# Nanobody mutations against a plasmid stabilization protein

The target was a plasmid stabilization protein from the Microgenomates group. Its site consisted of several strands and the loops and helical residues around them, a mix of hydrophobic and charged surface.

Target sequence: MTYQIFYVESVLEDIQRLDNVTKKRLKKKIEIYIKNPLRYASKLISPSLGTYRWRIGNYRVVFDLKDKQVIILKIKHRREIYR

Starting nanobody (VHH): QVQLQESGGGLVQAGGSLRLSCAASGRDFSKMDLGWYRQAPGKERELVATISPEGQKIYADSVRGRFTIARDNAKNTVYLQMNSLNPEDTAVYYCNAELRRPGGGISEQYWGQGTQVTVSS

All structures and outcomes here were computed, so they describe predicted interface quality and were never checked by experiment. Numbering runs sequentially along each chain and follows no antibody scheme.

In the starting model, the binder's CDR2 and nearby framework lay against target F6, V8 and E9, while CDR3 reached target P47, D64 and K66. Each trial mutated the best design so far, called the parent, and was compared with it.

1. R100P/P102I changed CDR3, where R100 had formed a salt bridge with target D64 and P102 had rested on target P47. Computed binding went down sharply. The variant could not be placed reliably on the target. Losing the salt bridge or moving a rigid proline within the loop may have been responsible, but the mutations were not tested separately.

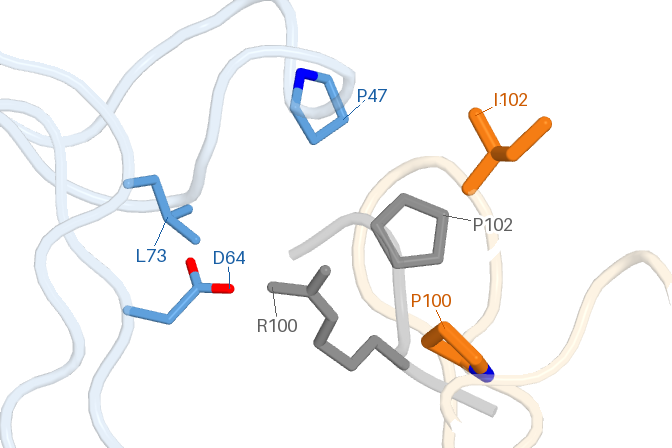
R100P/P102I laid onto the parent's pose near target P47, D64 and L73, with old side chains gray, new ones orange and target residues blue. Only one of the repeated predictions is pictured each time, with dashes for its possible hydrogen bonds; the text counts only contacts that most of the models share.

2. Q56E/I58G altered CDR2, where Q56 had touched target V8 and I58 had lain against target F6 and V8. Predicted binding was improved, and the variant became the parent. E56 kept the V8 contact and hydrogen-bonded to the backbone of target E9 and S10 and to the S10 side chain, while G58 only grazed the surface. The pose shifted, bringing binder E44 into a salt bridge with target K68 and binder L47 against target Q69, although binder R64 and P102 lost their packing against target E9 and P47, respectively. A carboxylate suits exposed backbone amides at the start of a helix, and glycine may have made room for the shift.

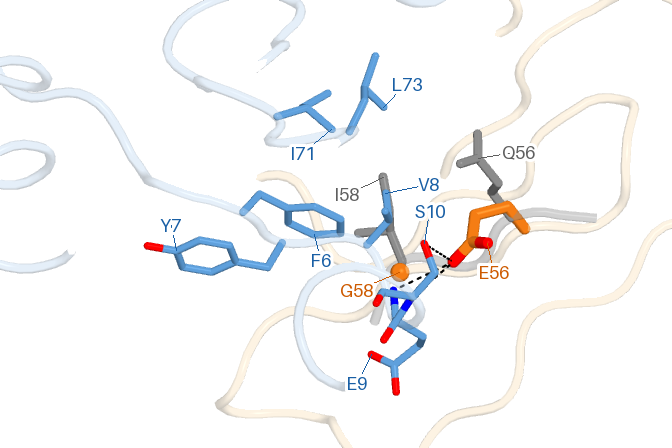
Q56E/I58G with target F6, Y7, V8, E9 and S10.

3. K57R/G103A replaced a CDR2 lysine whose backbone had hydrogen-bonded to that of target E9, and a CDR3 glycine with no lasting target contact. Predicted binding was essentially unchanged, and the parent stayed. R57 made the same backbone bond, which probably depended little on the side chain, and A103 found no steady partner.

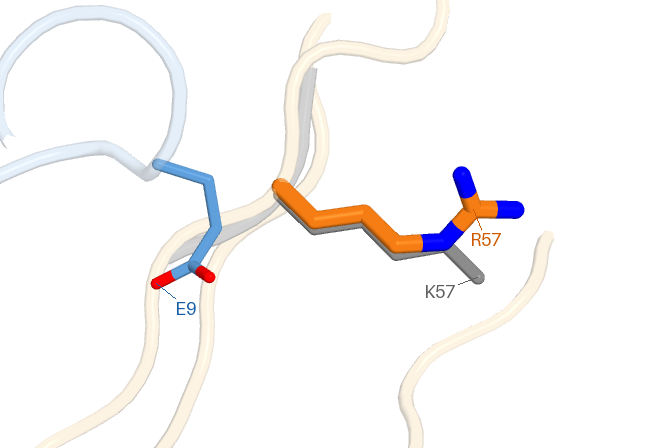
K57R beside target E9.

4. G58V added a branched side chain where the binder's glycine had skimmed target F6, Y7, V8 and E9. The modelled interaction got weaker. V58 packed against F6 and V8, but the pose moved, separating binder E44 from target K68 and binder L47 from target I71. The valine seemed to act as a wedge, gaining local contact at the expense of the framework.

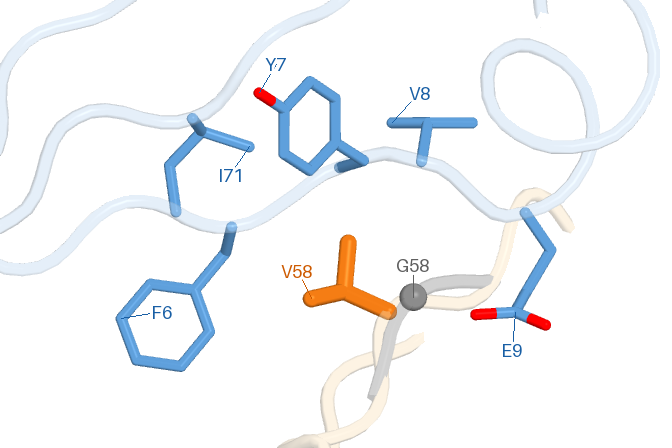
G58V among target F6, Y7, V8, E9 and I71.

5. Y59H exchanged the CDR2 tyrosine that had leaned on target E9 for a smaller ring. The variant ranked about level with the parent and was not kept. H59 hydrogen-bonded to E9, while binder R64 lost its salt bridge to the same residue, so the two changes may have cancelled.

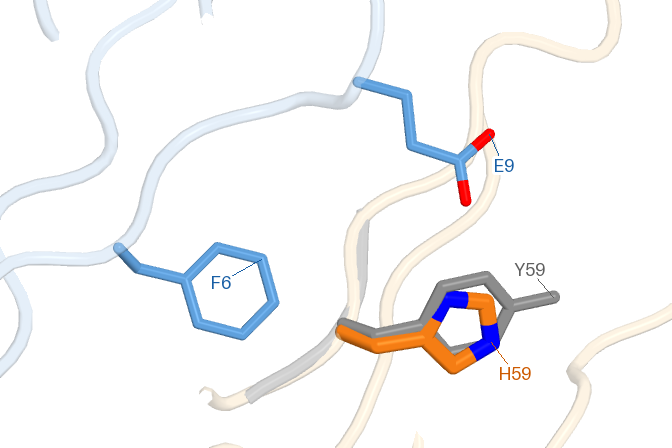
Y59H with target F6 and E9.

6. E98F put an aromatic ring in place of the CDR3 glutamate that had packed against target K66 and formed a salt bridge with it. Computed binding went up, and the mutation was carried forward. F98 lay against K66, which also gained a hydrogen bond from binder N96. The hydrogen bond from binder Y37 and packing from binder I106, both seen at K66 in the starting model, reappeared. The ring probably supported the lysine's hydrocarbon stem and positioned its charged tip for these polar partners.

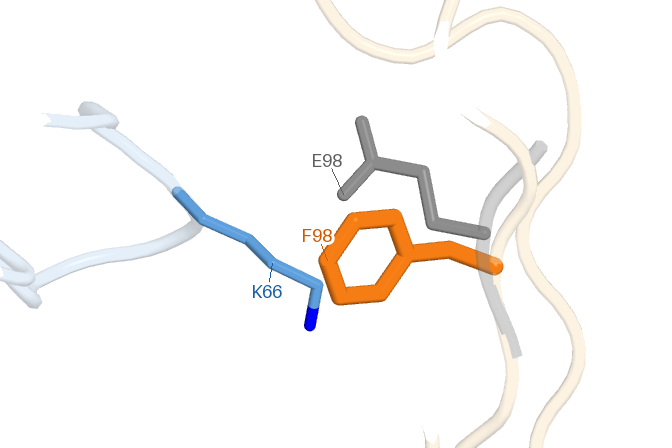
E98F next to target K66.

7. G103N/I106L changed CDR3, where G103 had brushed target L44, I45 and P47, and I106 had touched target K66. The variant ranked higher and became the parent. L106 packed against both target D64 and K66, N103 only grazed target I45, and binder R45 gained a salt bridge with target D67. Leucine's different branching may have fitted this surface better, though neither mutation was tested alone.

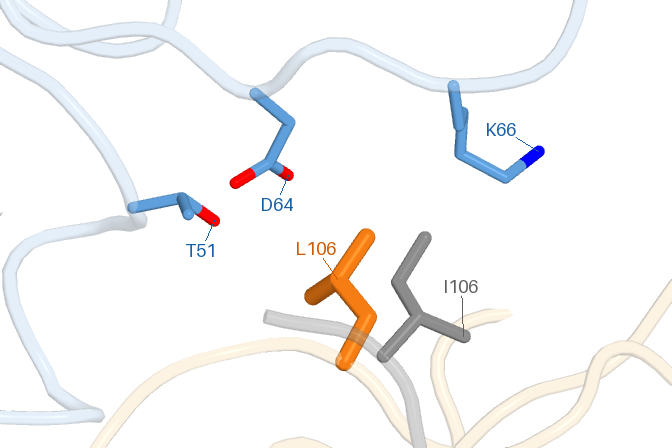
I106L with target T51, D64 and K66.

8. G58V was tried on the new parent, whose glycine still lay lightly against target F6 through E9. This time the predicted loss was large. V58 again contacted F6 and V8, but the salt bridges from binder E44 and R45 to target K68 and D67 disappeared, as did a backbone hydrogen bond between binder L47 and target Q4. As in trial 4, bulk here appeared to unseat the framework.

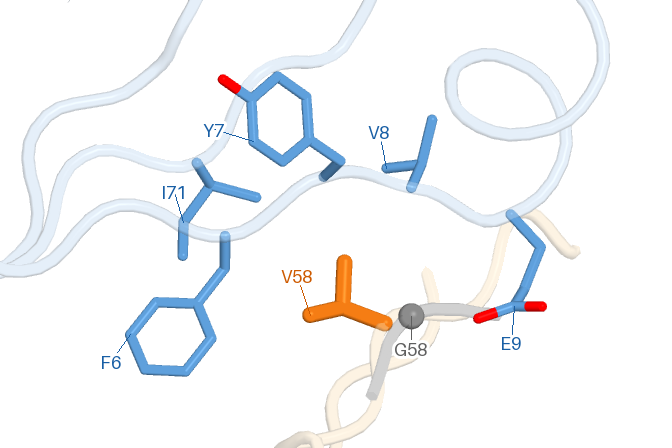
G58V facing target F6, Y7, V8, E9 and I71.

9. F98I swapped the binder ring resting on target K66 for a branched aliphatic side chain. The modelled interaction got much weaker. I98 still touched K66, but binder Y37 and N96 lost their hydrogen bonds to it, and the positive charge of binder R100 came close to the lysine. Binder L106 also left target D64. Hydrophobicity alone was apparently not enough to hold K66 in place.

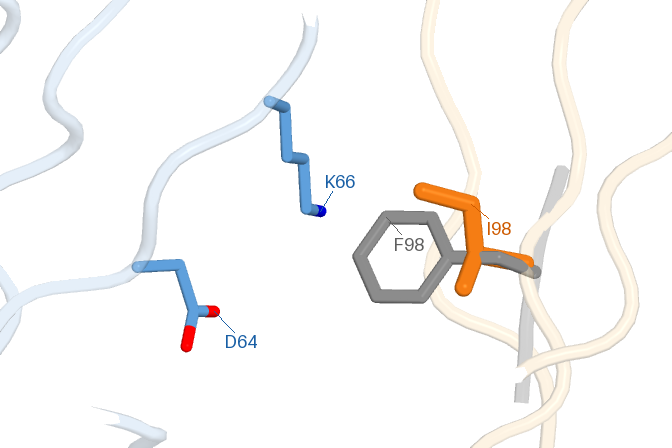
F98I with target D64 and K66.

10. E54R/F98E reversed the charge of a CDR2 residue with no steady target contact and returned F98, which had packed against target K66, to glutamate. Predicted binding was reduced. E98 restored its salt bridge and binder R100 hydrogen-bonded to target T51, but binder Y37 lost its bond to K66 and binder L106 came away from target D64 and K66. The ion pair seemed worth less than the contacts that accompanied the ring.

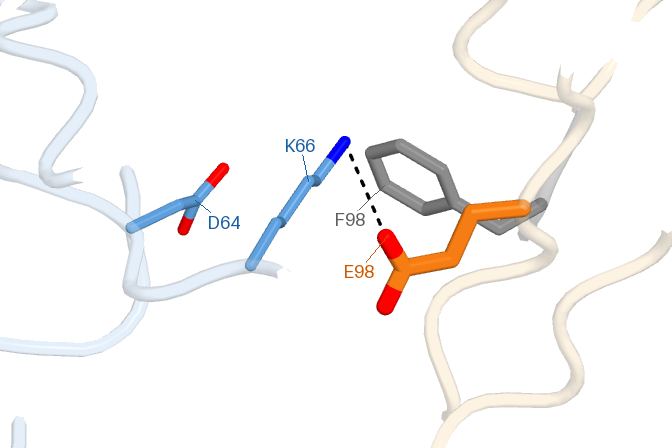
F98E beside target D64 and K66.

11. E56D/Y59N shortened two CDR2 side chains: E56, which had touched target V8 and hydrogen-bonded to target E9 and S10, and Y59, which had rested on E9. The variant ranked far lower. D56 kept the hydrogen bonds but sat close to the like charge of E9, and N59 made only faint contact with target F6, Y7 and E9. Repulsion and lost ring packing could both have contributed.

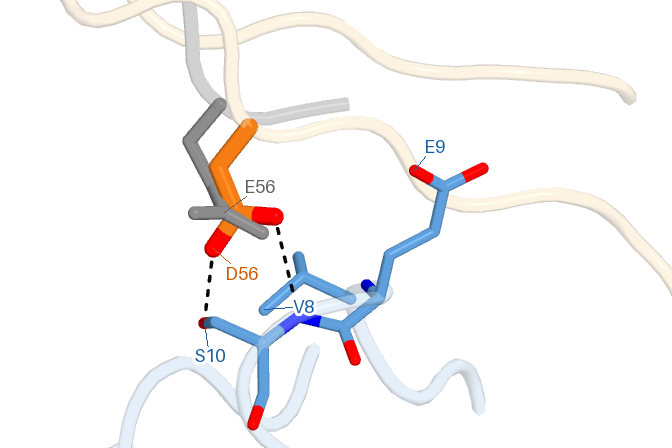
E56D with target V8, E9 and S10.

12. E54V/G58E changed binder E54, which had no regular partner, and G58, which had skimmed target F6 through E9. Computed binding went down steeply. No dependable pose emerged, so new contacts could not be assigned. Given the valine results, a plausible cause was lack of room for glutamate at position 58.

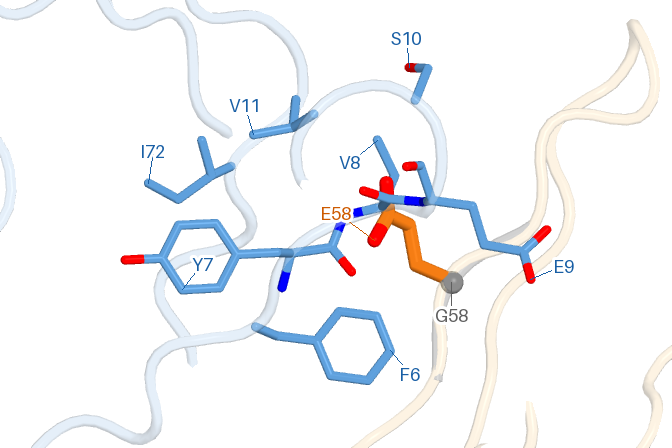
G58E laid onto the parent's pose near target F6 through V11 and I72.

13. G58Q/Y59W enlarged both the binder glycine that had grazed that same stretch and the tyrosine that had lain against target E9. The result was a large predicted loss. Again the model found no convincing placement. Crowding at position 58 would fit the earlier trials, although the tryptophan may have added to it.

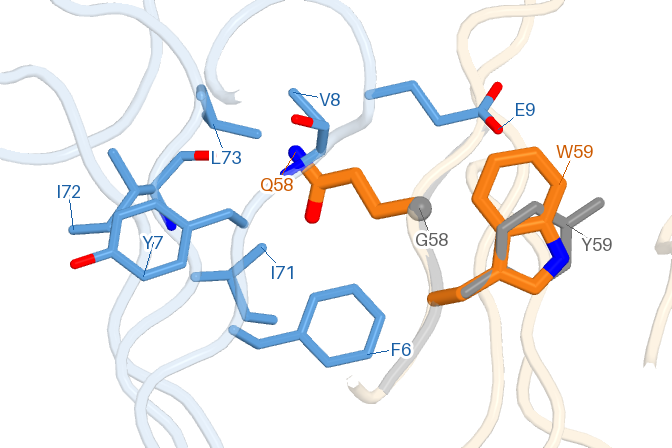
G58Q/Y59W laid onto the parent's pose near target F6 through E9 and I71 through L73.

14. E54R was made alone, at a binder position that had no lasting contact with the target. Predicted binding was about the same, and the parent was retained. R54 likewise had no steady partner, and a new backbone hydrogen bond between binder R45 and target Q69 brought no evident benefit. This pointed to F98E as the likely cause of the loss in trial 10.

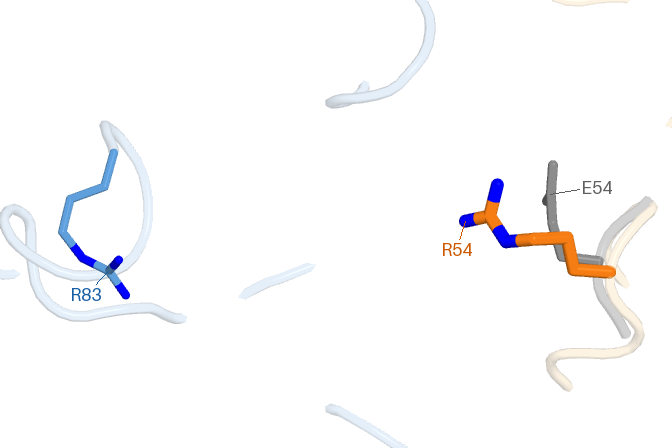
E54R shown with target R83.

15. E56D/G104I shortened the binder glutamate that had hydrogen-bonded to target E9 and S10, and replaced a CDR3 glycine that had brushed target L44 and I45. Predicted binding was greatly reduced. D56 held on to S10 but lost the bond to the E9 backbone, and I104 made no steady contact. Binder R100 and P102 gained packing against target G50 and P47, but binder Y37 lost its bond to target K66, binder L106 left target D64 and K66, and binder D33 approached the like charge of D64. Aspartate's shorter reach, a rearranged CDR3 or both may have been responsible.

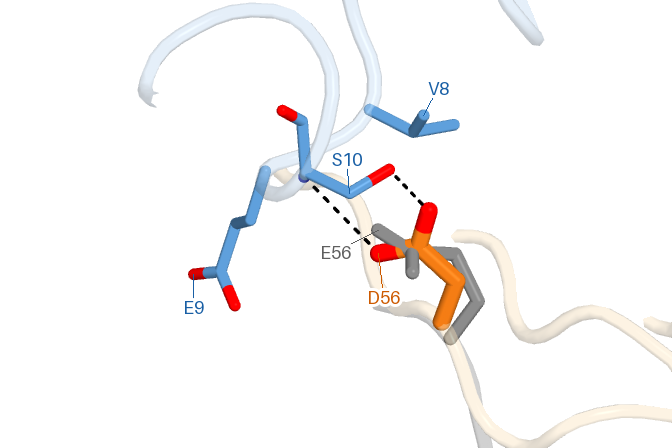
E56D beside target V8, E9 and S10.

16. F98L put leucine in place of the binder ring lying against target K66. The modelled interaction got far weaker. L98 still touched the lysine, but binder Y37 lost its hydrogen bond to it, and binder L106 no longer packed against target D64 or K66. Together with F98I, this suggested that the size and flat face of phenylalanine mattered.

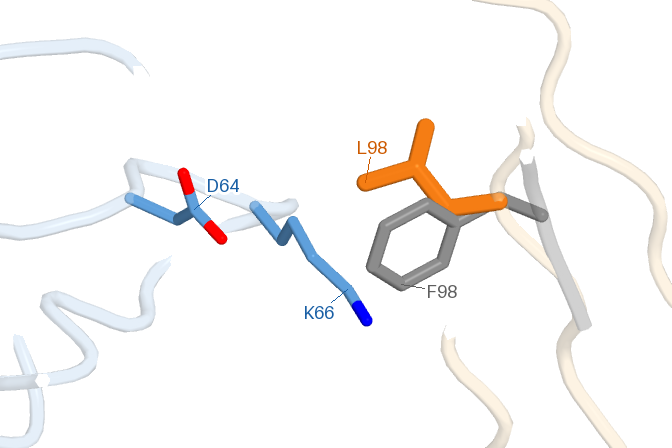
F98L with target D64 and K66.

The best design came from trial 7 and carried Q56E/I58G/E98F/G103N/I106L. It ranked far higher than the start, with a confidently predicted interface.

Final sequence: QVQLQESGGGLVQAGGSLRLSCAASGRDFSKMDLGWYRQAPGKERELVATISPEGEKGYADSVRGRFTIARDNAKNTVYLQMNSLNPEDTAVYYCNAFLRRPNGGLSEQYWGQGTQVTVSS

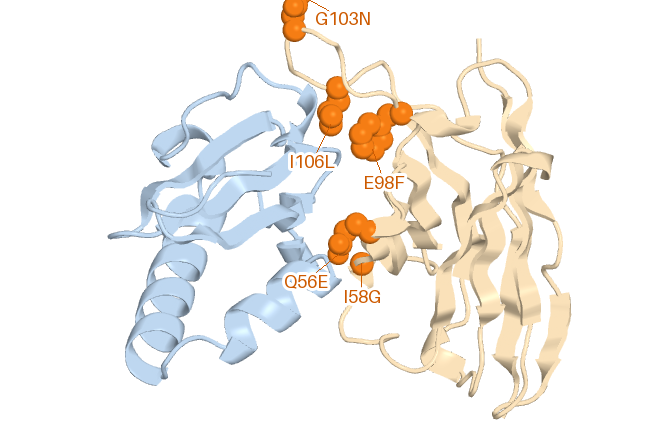
The whole final complex, with the target pale blue, the binder pale orange and side chains that differ from the start as orange spheres.

Along target F6 through S10, the predictions favored a close-fitting CDR2: glutamate at binder position 56 to hydrogen-bond to target E9 and S10, glycine at 58, and a ring at 59, either tyrosine or histidine. Position 57 bonded through its backbone and accepted lysine or arginine, while 54 tolerated a charge reversal.

Around target K66, they favored phenylalanine at binder position 98, with Y37 and N96 as hydrogen-bond partners, L106 (which arrived with N103) packed alongside, and R100 paired with target D64. The framework also took part, with binder E44 and R45 matching the charges of target K68 and D67, and binder L47 and T50 covering target F6.

The predictions argued against a side chain at binder position 58 and against aliphatic or acidic replacements for F98, even when these made good local contacts. Aspartate at 56, asparagine at 59, isoleucine at 104 and moving the proline from 102 to 100 also looked unfavorable, though these were seen only in paired mutations.